Minibinder variants against an Ig-like domain of human IGSF10

The target is an Ig-like C2-type domain of human immunoglobulin superfamily member 10. The site lies mostly on strands, where aromatic and aliphatic side chains sit among charged and polar ones. A binder must cover the nonpolar surface while leaving the polar groups with either water or a suitable partner. All structures and outcomes here are computed, and none rests on a binding measurement.

Target sequence: PRIRQSNKTNKRIKAGDTAVLDCEVTGDPKPKIFWLLPSNDMISFSIDRYTFHANGSLTINKVKLLDSGEYVCVARNPSGDDTKMYKLD

Starting minibinder, 91 residues: NAANMSEREYRREIRRVAEEVVRRNEAALEREGFNERTFGRELGRIVNEAGRTFRRRYGPPASQRRFAADVFDAVEELMRPLLRRFERERQ

The two are predicted to dock like this:
């Protein structure tokens, strides 16, 4: 699969605001998409302040200082993996 | 340490841990009525448990990104037949 790359992967977000991390993915067969949090926990569905969208994007509502770190979108299908990393400050 | 495992050992131990963790959770999933609506939530929870179990037992993998995808695949492969079995037993 292929994730659309962008130059805007460093996100500076104020506490209390909303962060949106895009992960637009193409591929056949349709890829599985999930996110790795800074803690290395995986998000593949909406939970708590995280909204996992149908297109693979991740929304973090009411950002806290504890949310800072690396977020990685991982896309996998039988042909391989692709990843896209964001730093959230 | 998992970073030093051969590819064959790595795949074997991923599968073994995934089987162990899914089996550990089987009774709770049945009691809670595990179904198509809760599949994603329970899959995520069990994948994270399996990942933590593997890292605790074998140490950190060479690639966390690949590892996460490998654990997800292994756990999902085990949980789908379980979902189908529980749905059938509720008939």

Each mutant is made from and compared with the parent sequence, meaning the best design up to that point.

1. The F72N mutant is predicted to bind about as well as the parent sequence. In binder helix 3, F72 rests against target K32, whereas asparagine meets target F34 and M42. The exchanged contacts may roughly balance, and F72 stays.

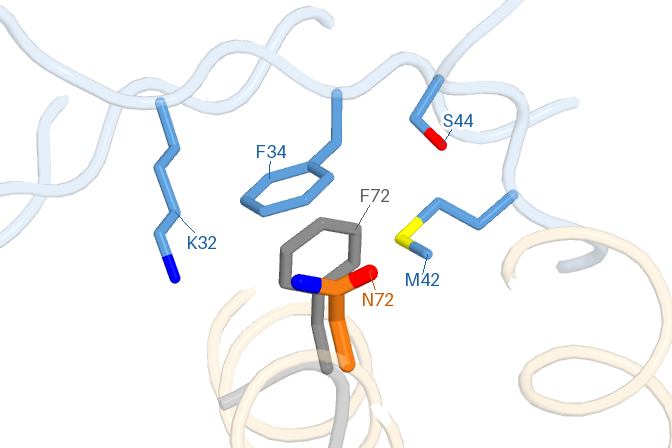
F72N near target K32, F34, M42 and S44, with the old side chain in gray, the new one in orange and target residues in blue. Here and below, any dashes link polar atoms that lie close in one sampled model; the text follows the consensus of the predictions, so the two can differ.

2. For R66Q, predicted binding is far lower. R66, in binder helix 3, only grazes target R76, and the mutant cannot be placed reliably on the target. So marginal a contact does not explain the size of the loss. R66 is retained.

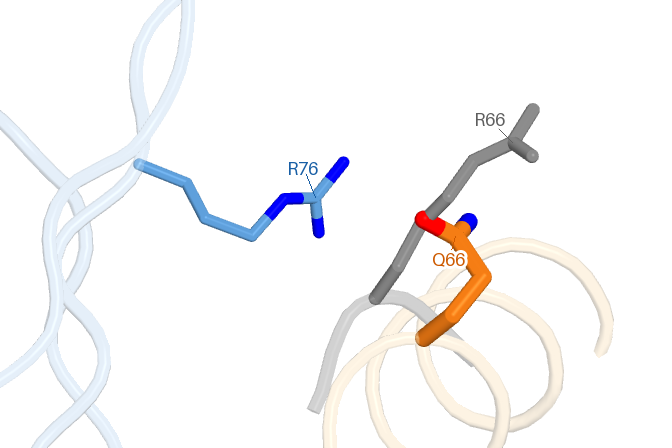
R66Q beside target R76.

3. Modelled binding with A68L worsens. In binder helix 3, A68 sits against a nonpolar patch formed by target F34, L36 and M42. The mutant has no dependable bound arrangement, so a poor fit of the branched leucine is only a possible cause. The edit is dropped.

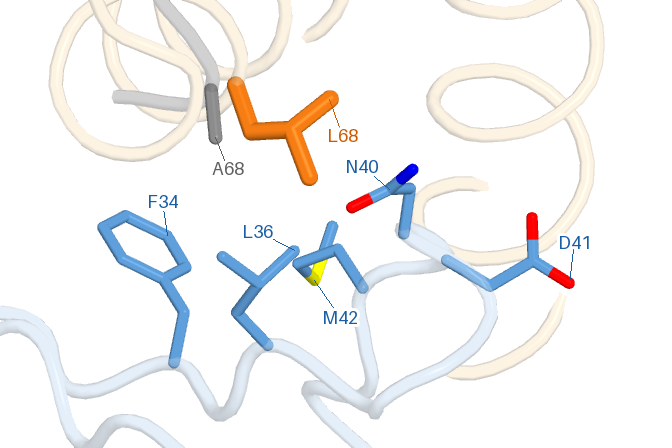
A68L with target F34, L36 and M42.

4. Under R65W, predicted binding is far better. The arginine in binder helix 3 lies against target L36, V72 and T83 and hydrogen-bonds to T83. Tryptophan gives up that bond and covers target V74, D81 and T83. Its broad, rigid ring probably buries this strand surface more effectively than a flexible, charged chain. W65 enters the parent sequence.

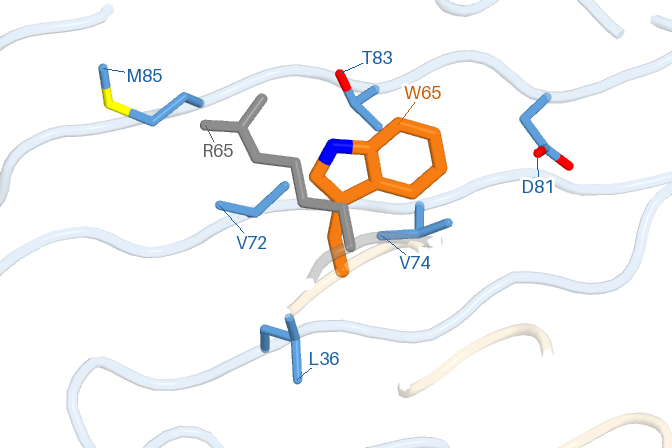
R65W among target L36, V72, V74, D81 and T83.

5. According to the prediction, D70S makes the binder worse at holding the target. D70, in binder helix 3, forms a salt bridge with target R76, while serine finds no lasting partner. Binder A69 also loses its backbone hydrogen bond to target R76, and binder F72 and D73 lose their contacts with target K32. The aspartate seems to steady this whole stretch, and it stays.

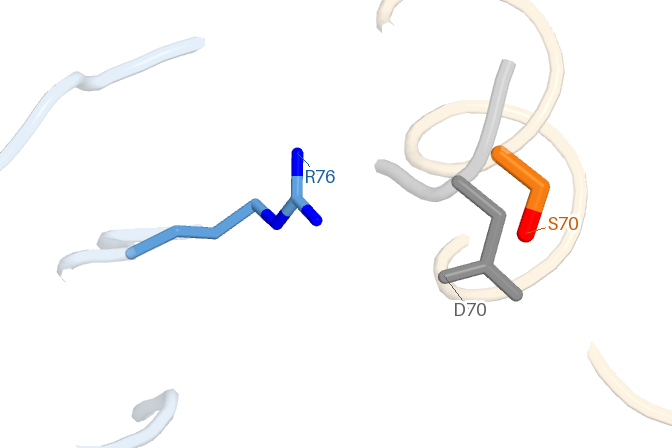
D70S beside target R76.

6. The G44L mutant, set against the parent sequence, is a weaker binder in the prediction. G44, in binder helix 2, scarcely reaches target M42 and S44, while leucine packs against target M42, I43 and F45. The added contact does not account for the decline, though leucine may cover polar loop backbone without offering it a partner. The edit is not kept.

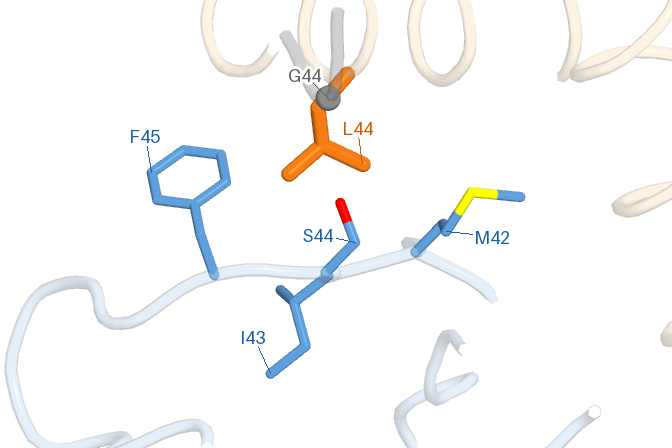
G44L with target M42, I43, S44 and F45.

7. For R55L, computed binding is much lower. R55, in binder helix 2, just brushes target N40. Leucine makes no persistent contact, and binder N48 stops packing against target M42. These small changes leave the large loss mostly unexplained. R55 remains.

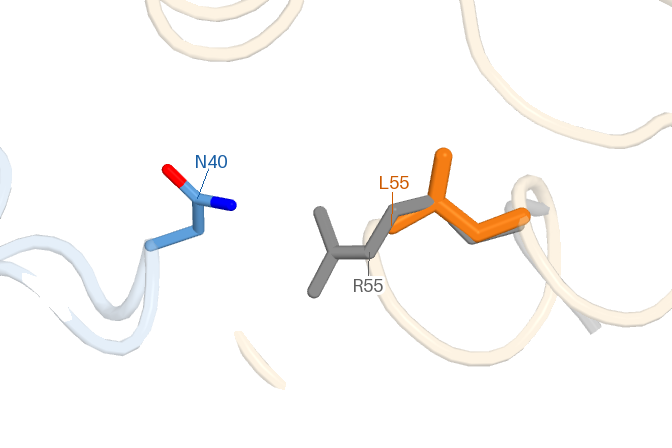
R55L near target N40.

8. Binding with N48W is predicted to worsen sharply. N48, in binder helix 2, contacts target D41 and M42 and hydrogen-bonds to the M42 backbone. Tryptophan keeps only the D41 contact. Elsewhere, binder R55 gains a salt bridge to target D41, binder A68 reaches target M42, and binder F72 trades target M42 for S44. These gains apparently cannot replace the backbone bond, and N48 stays.

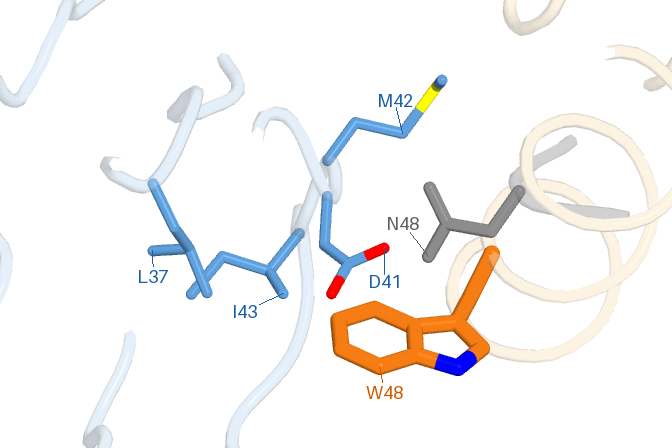
N48W with target L37, D41, M42 and I43.

9. Under F72M, modelled binding is essentially unaffected. In the current parent sequence, F72 of binder helix 3 touches target K32, F34 and M42, and methionine does the same. Together with F72N, this suggests that an aromatic ring is not required here. The parent sequence is unchanged.

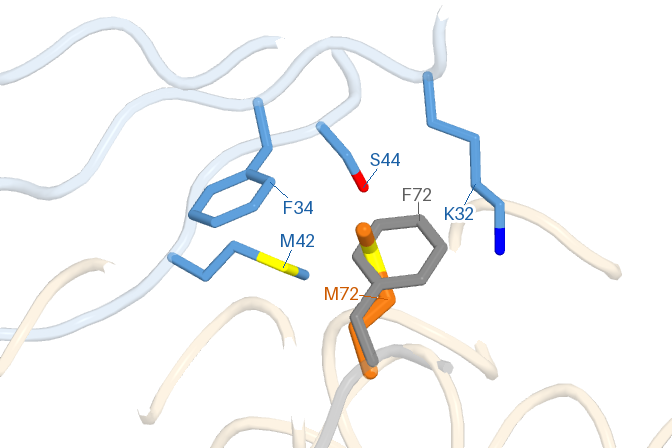
F72M among target K32, F34, M42 and S44.

10. According to the prediction, W65H weakens the binder's hold on the target. Tryptophan in binder helix 3 spans target V74, D81 and T83, but histidine reaches only T83. The smaller, more polar ring probably covers too little of the surface. W65 is kept.

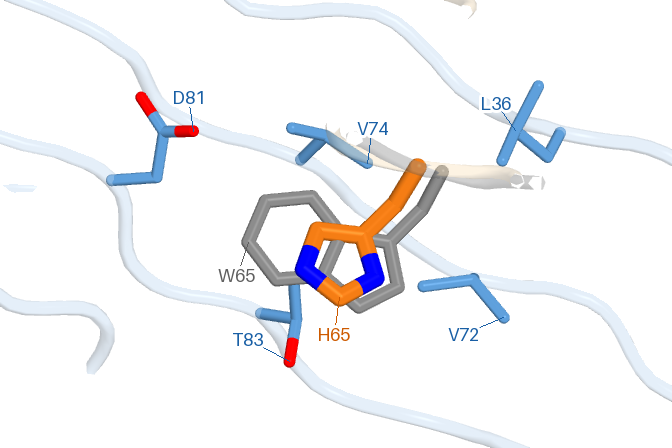
W65H with target V74, D81 and T83.

11. The A69E mutant is expected to be a far weaker binder than the parent sequence. A69, in binder helix 3, nestles against target F34 and R76, and its backbone hydrogen-bonds to R76. Glutamate keeps the packing but loses that bond and brings negative charge close to target D81. The salt bridges from binder D70 to target R76 and from binder D73 to target K32 disappear, as does the contact of binder F72 with K32. Charge repulsion and extra bulk plausibly disrupt this network. A69 stays.

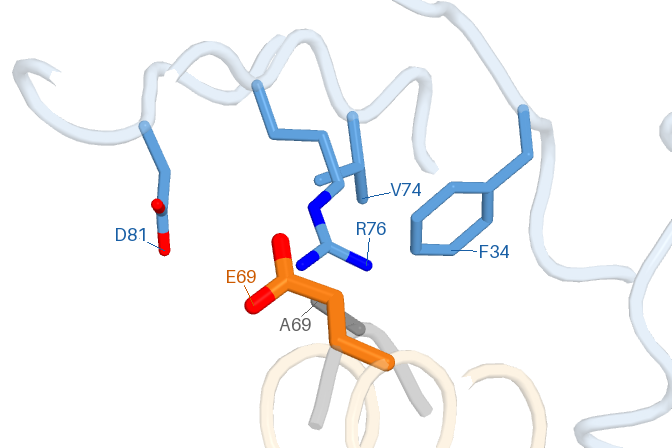
A69E among target F34, V74, R76 and D81.

12. For A68M, predicted binding is higher. In this parent sequence, A68 of binder helix 3 touches only target F34. Methionine extends across target F34, L36 and M42, although binder N48 loses its packing against M42. A flexible, unbranched chain may suit the patch better than leucine, but A68L is modelled without W65, so the comparison is imperfect. M68 is carried forward.

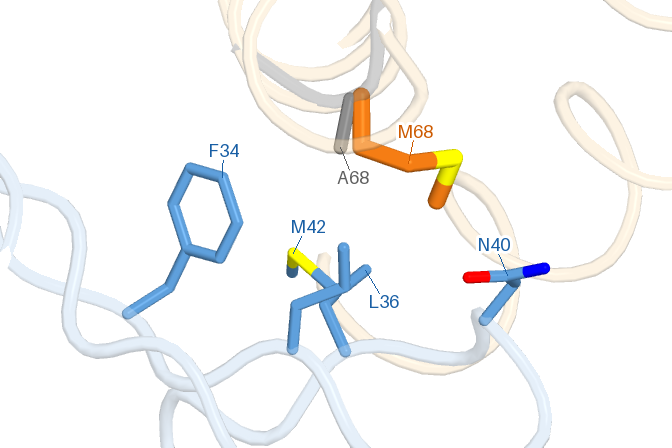
A68M with target F34, L36, N40 and M42.

13. Computed binding with E76Y worsens. E76, in binder helix 3, forms a salt bridge with target K32. Tyrosine leans against that lysine without a complementary charge, and binder F72 loses contact with target F34. Charge pairing appears to be worth more here than ring packing, and E76 remains.

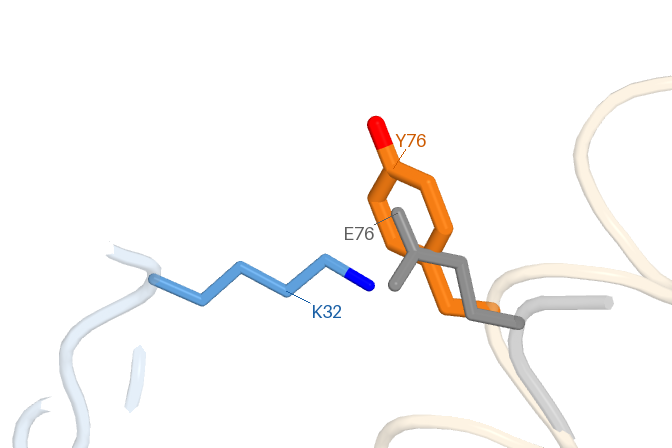
E76Y beside target K32.

14. Under R41M, predicted binding is about the same. At this position in binder helix 2, both arginine and methionine lie against target F45. The contact probably depends on the long side chain more than on its charge. R41 is left in place.

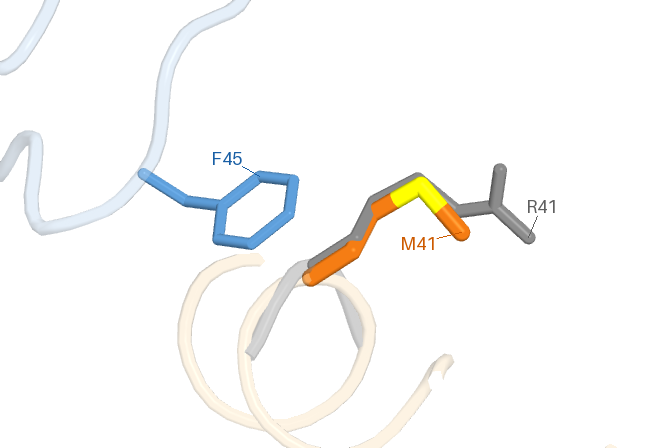
R41M beside target F45.

15. According to the prediction, D70E leaves the binder less able to hold the target. The salt bridge from D70 in binder helix 3 to target R76 is lost, and glutamate forms no stable contact in its place. Binder A69 loses its backbone bond to target R76, and binder F72 comes away from target K32 and F34. With D70S, this suggests that both charge and length matter. D70 is retained.

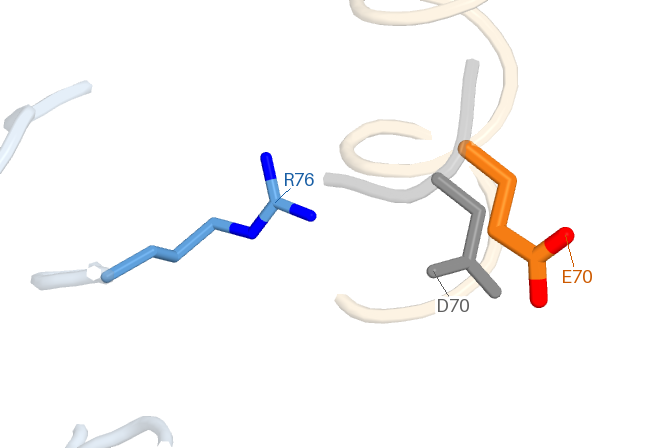
D70E beside target R76.

16. The G44Q mutant, set against the parent sequence, is predicted to be a stronger binder. Where glycine in binder helix 2 hardly meets the target, glutamine packs against target M42, I43 and F45 and hydrogen-bonds to the backbone of target S44 and F45. Leucine reaches the same packing partners in an earlier parent sequence, so the amide's bonds are the likely advantage. Q44 is kept.

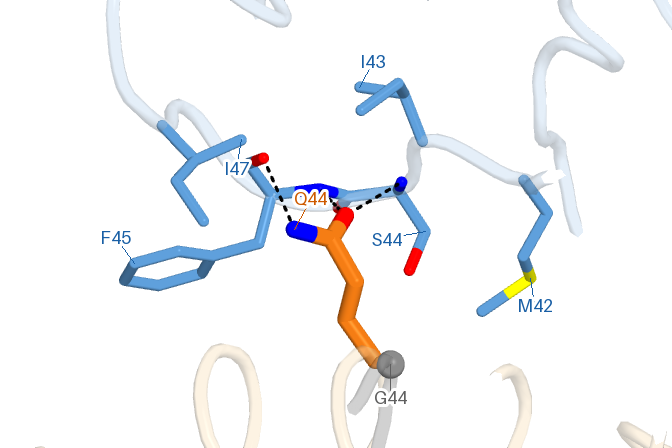
G44Q with target M42, I43, S44, F45 and I47.

The best design overall is G44Q/R65W/A68M. It is predicted to bind far better than the starting minibinder, and its interface is modelled with confidence.

Final sequence: NAANMSEREYRREIRRVAEEVVRRNEAALEREGFNERTFGRELQRIVNEAGRTFRRRYGPPASQWRFMADVFDAVEELMRPLLRRFERERQ

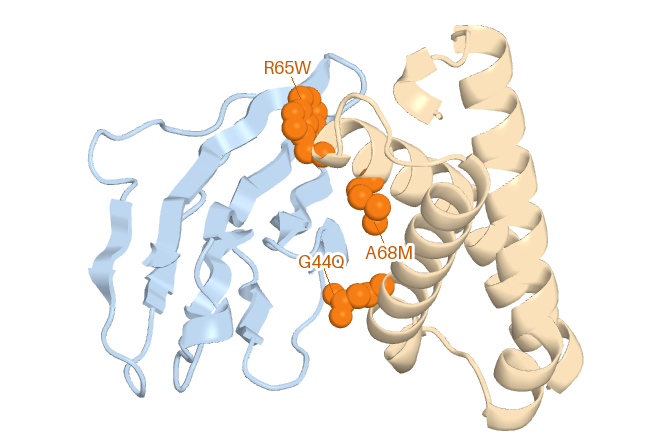
The final complex, with the target in pale blue, the binder in pale orange and the G44Q/R65W/A68M side chains as orange spheres.

On binder helix 3, the predictions favor a large aromatic side chain at position 65, over target V74, D81 and T83, and a flexible nonpolar one at 68, over target F34, L36 and M42. Beside these, they favor a small residue at binder position 69 and acidic partners for the target's basic residues. Binder D70 pairs with target R76, binder E76 with target K32, and binder D73 with both.

On binder helix 2, the predictions favor amides at positions 44 and 48, which combine packing with hydrogen bonds to the target backbone. Binder positions 41 and 72 tolerate the replacements tried. The edits to avoid, as modelled, put nonpolar bulk at binder position 44 or 48, leucine at 68, a smaller ring at 65 or an acid at 69 near target D81, or they disturb the salt bridges of binder D70 and E76. Binder R55 and R66 are also best retained, since replacing either is predicted to be very costly despite their slight contact with the target.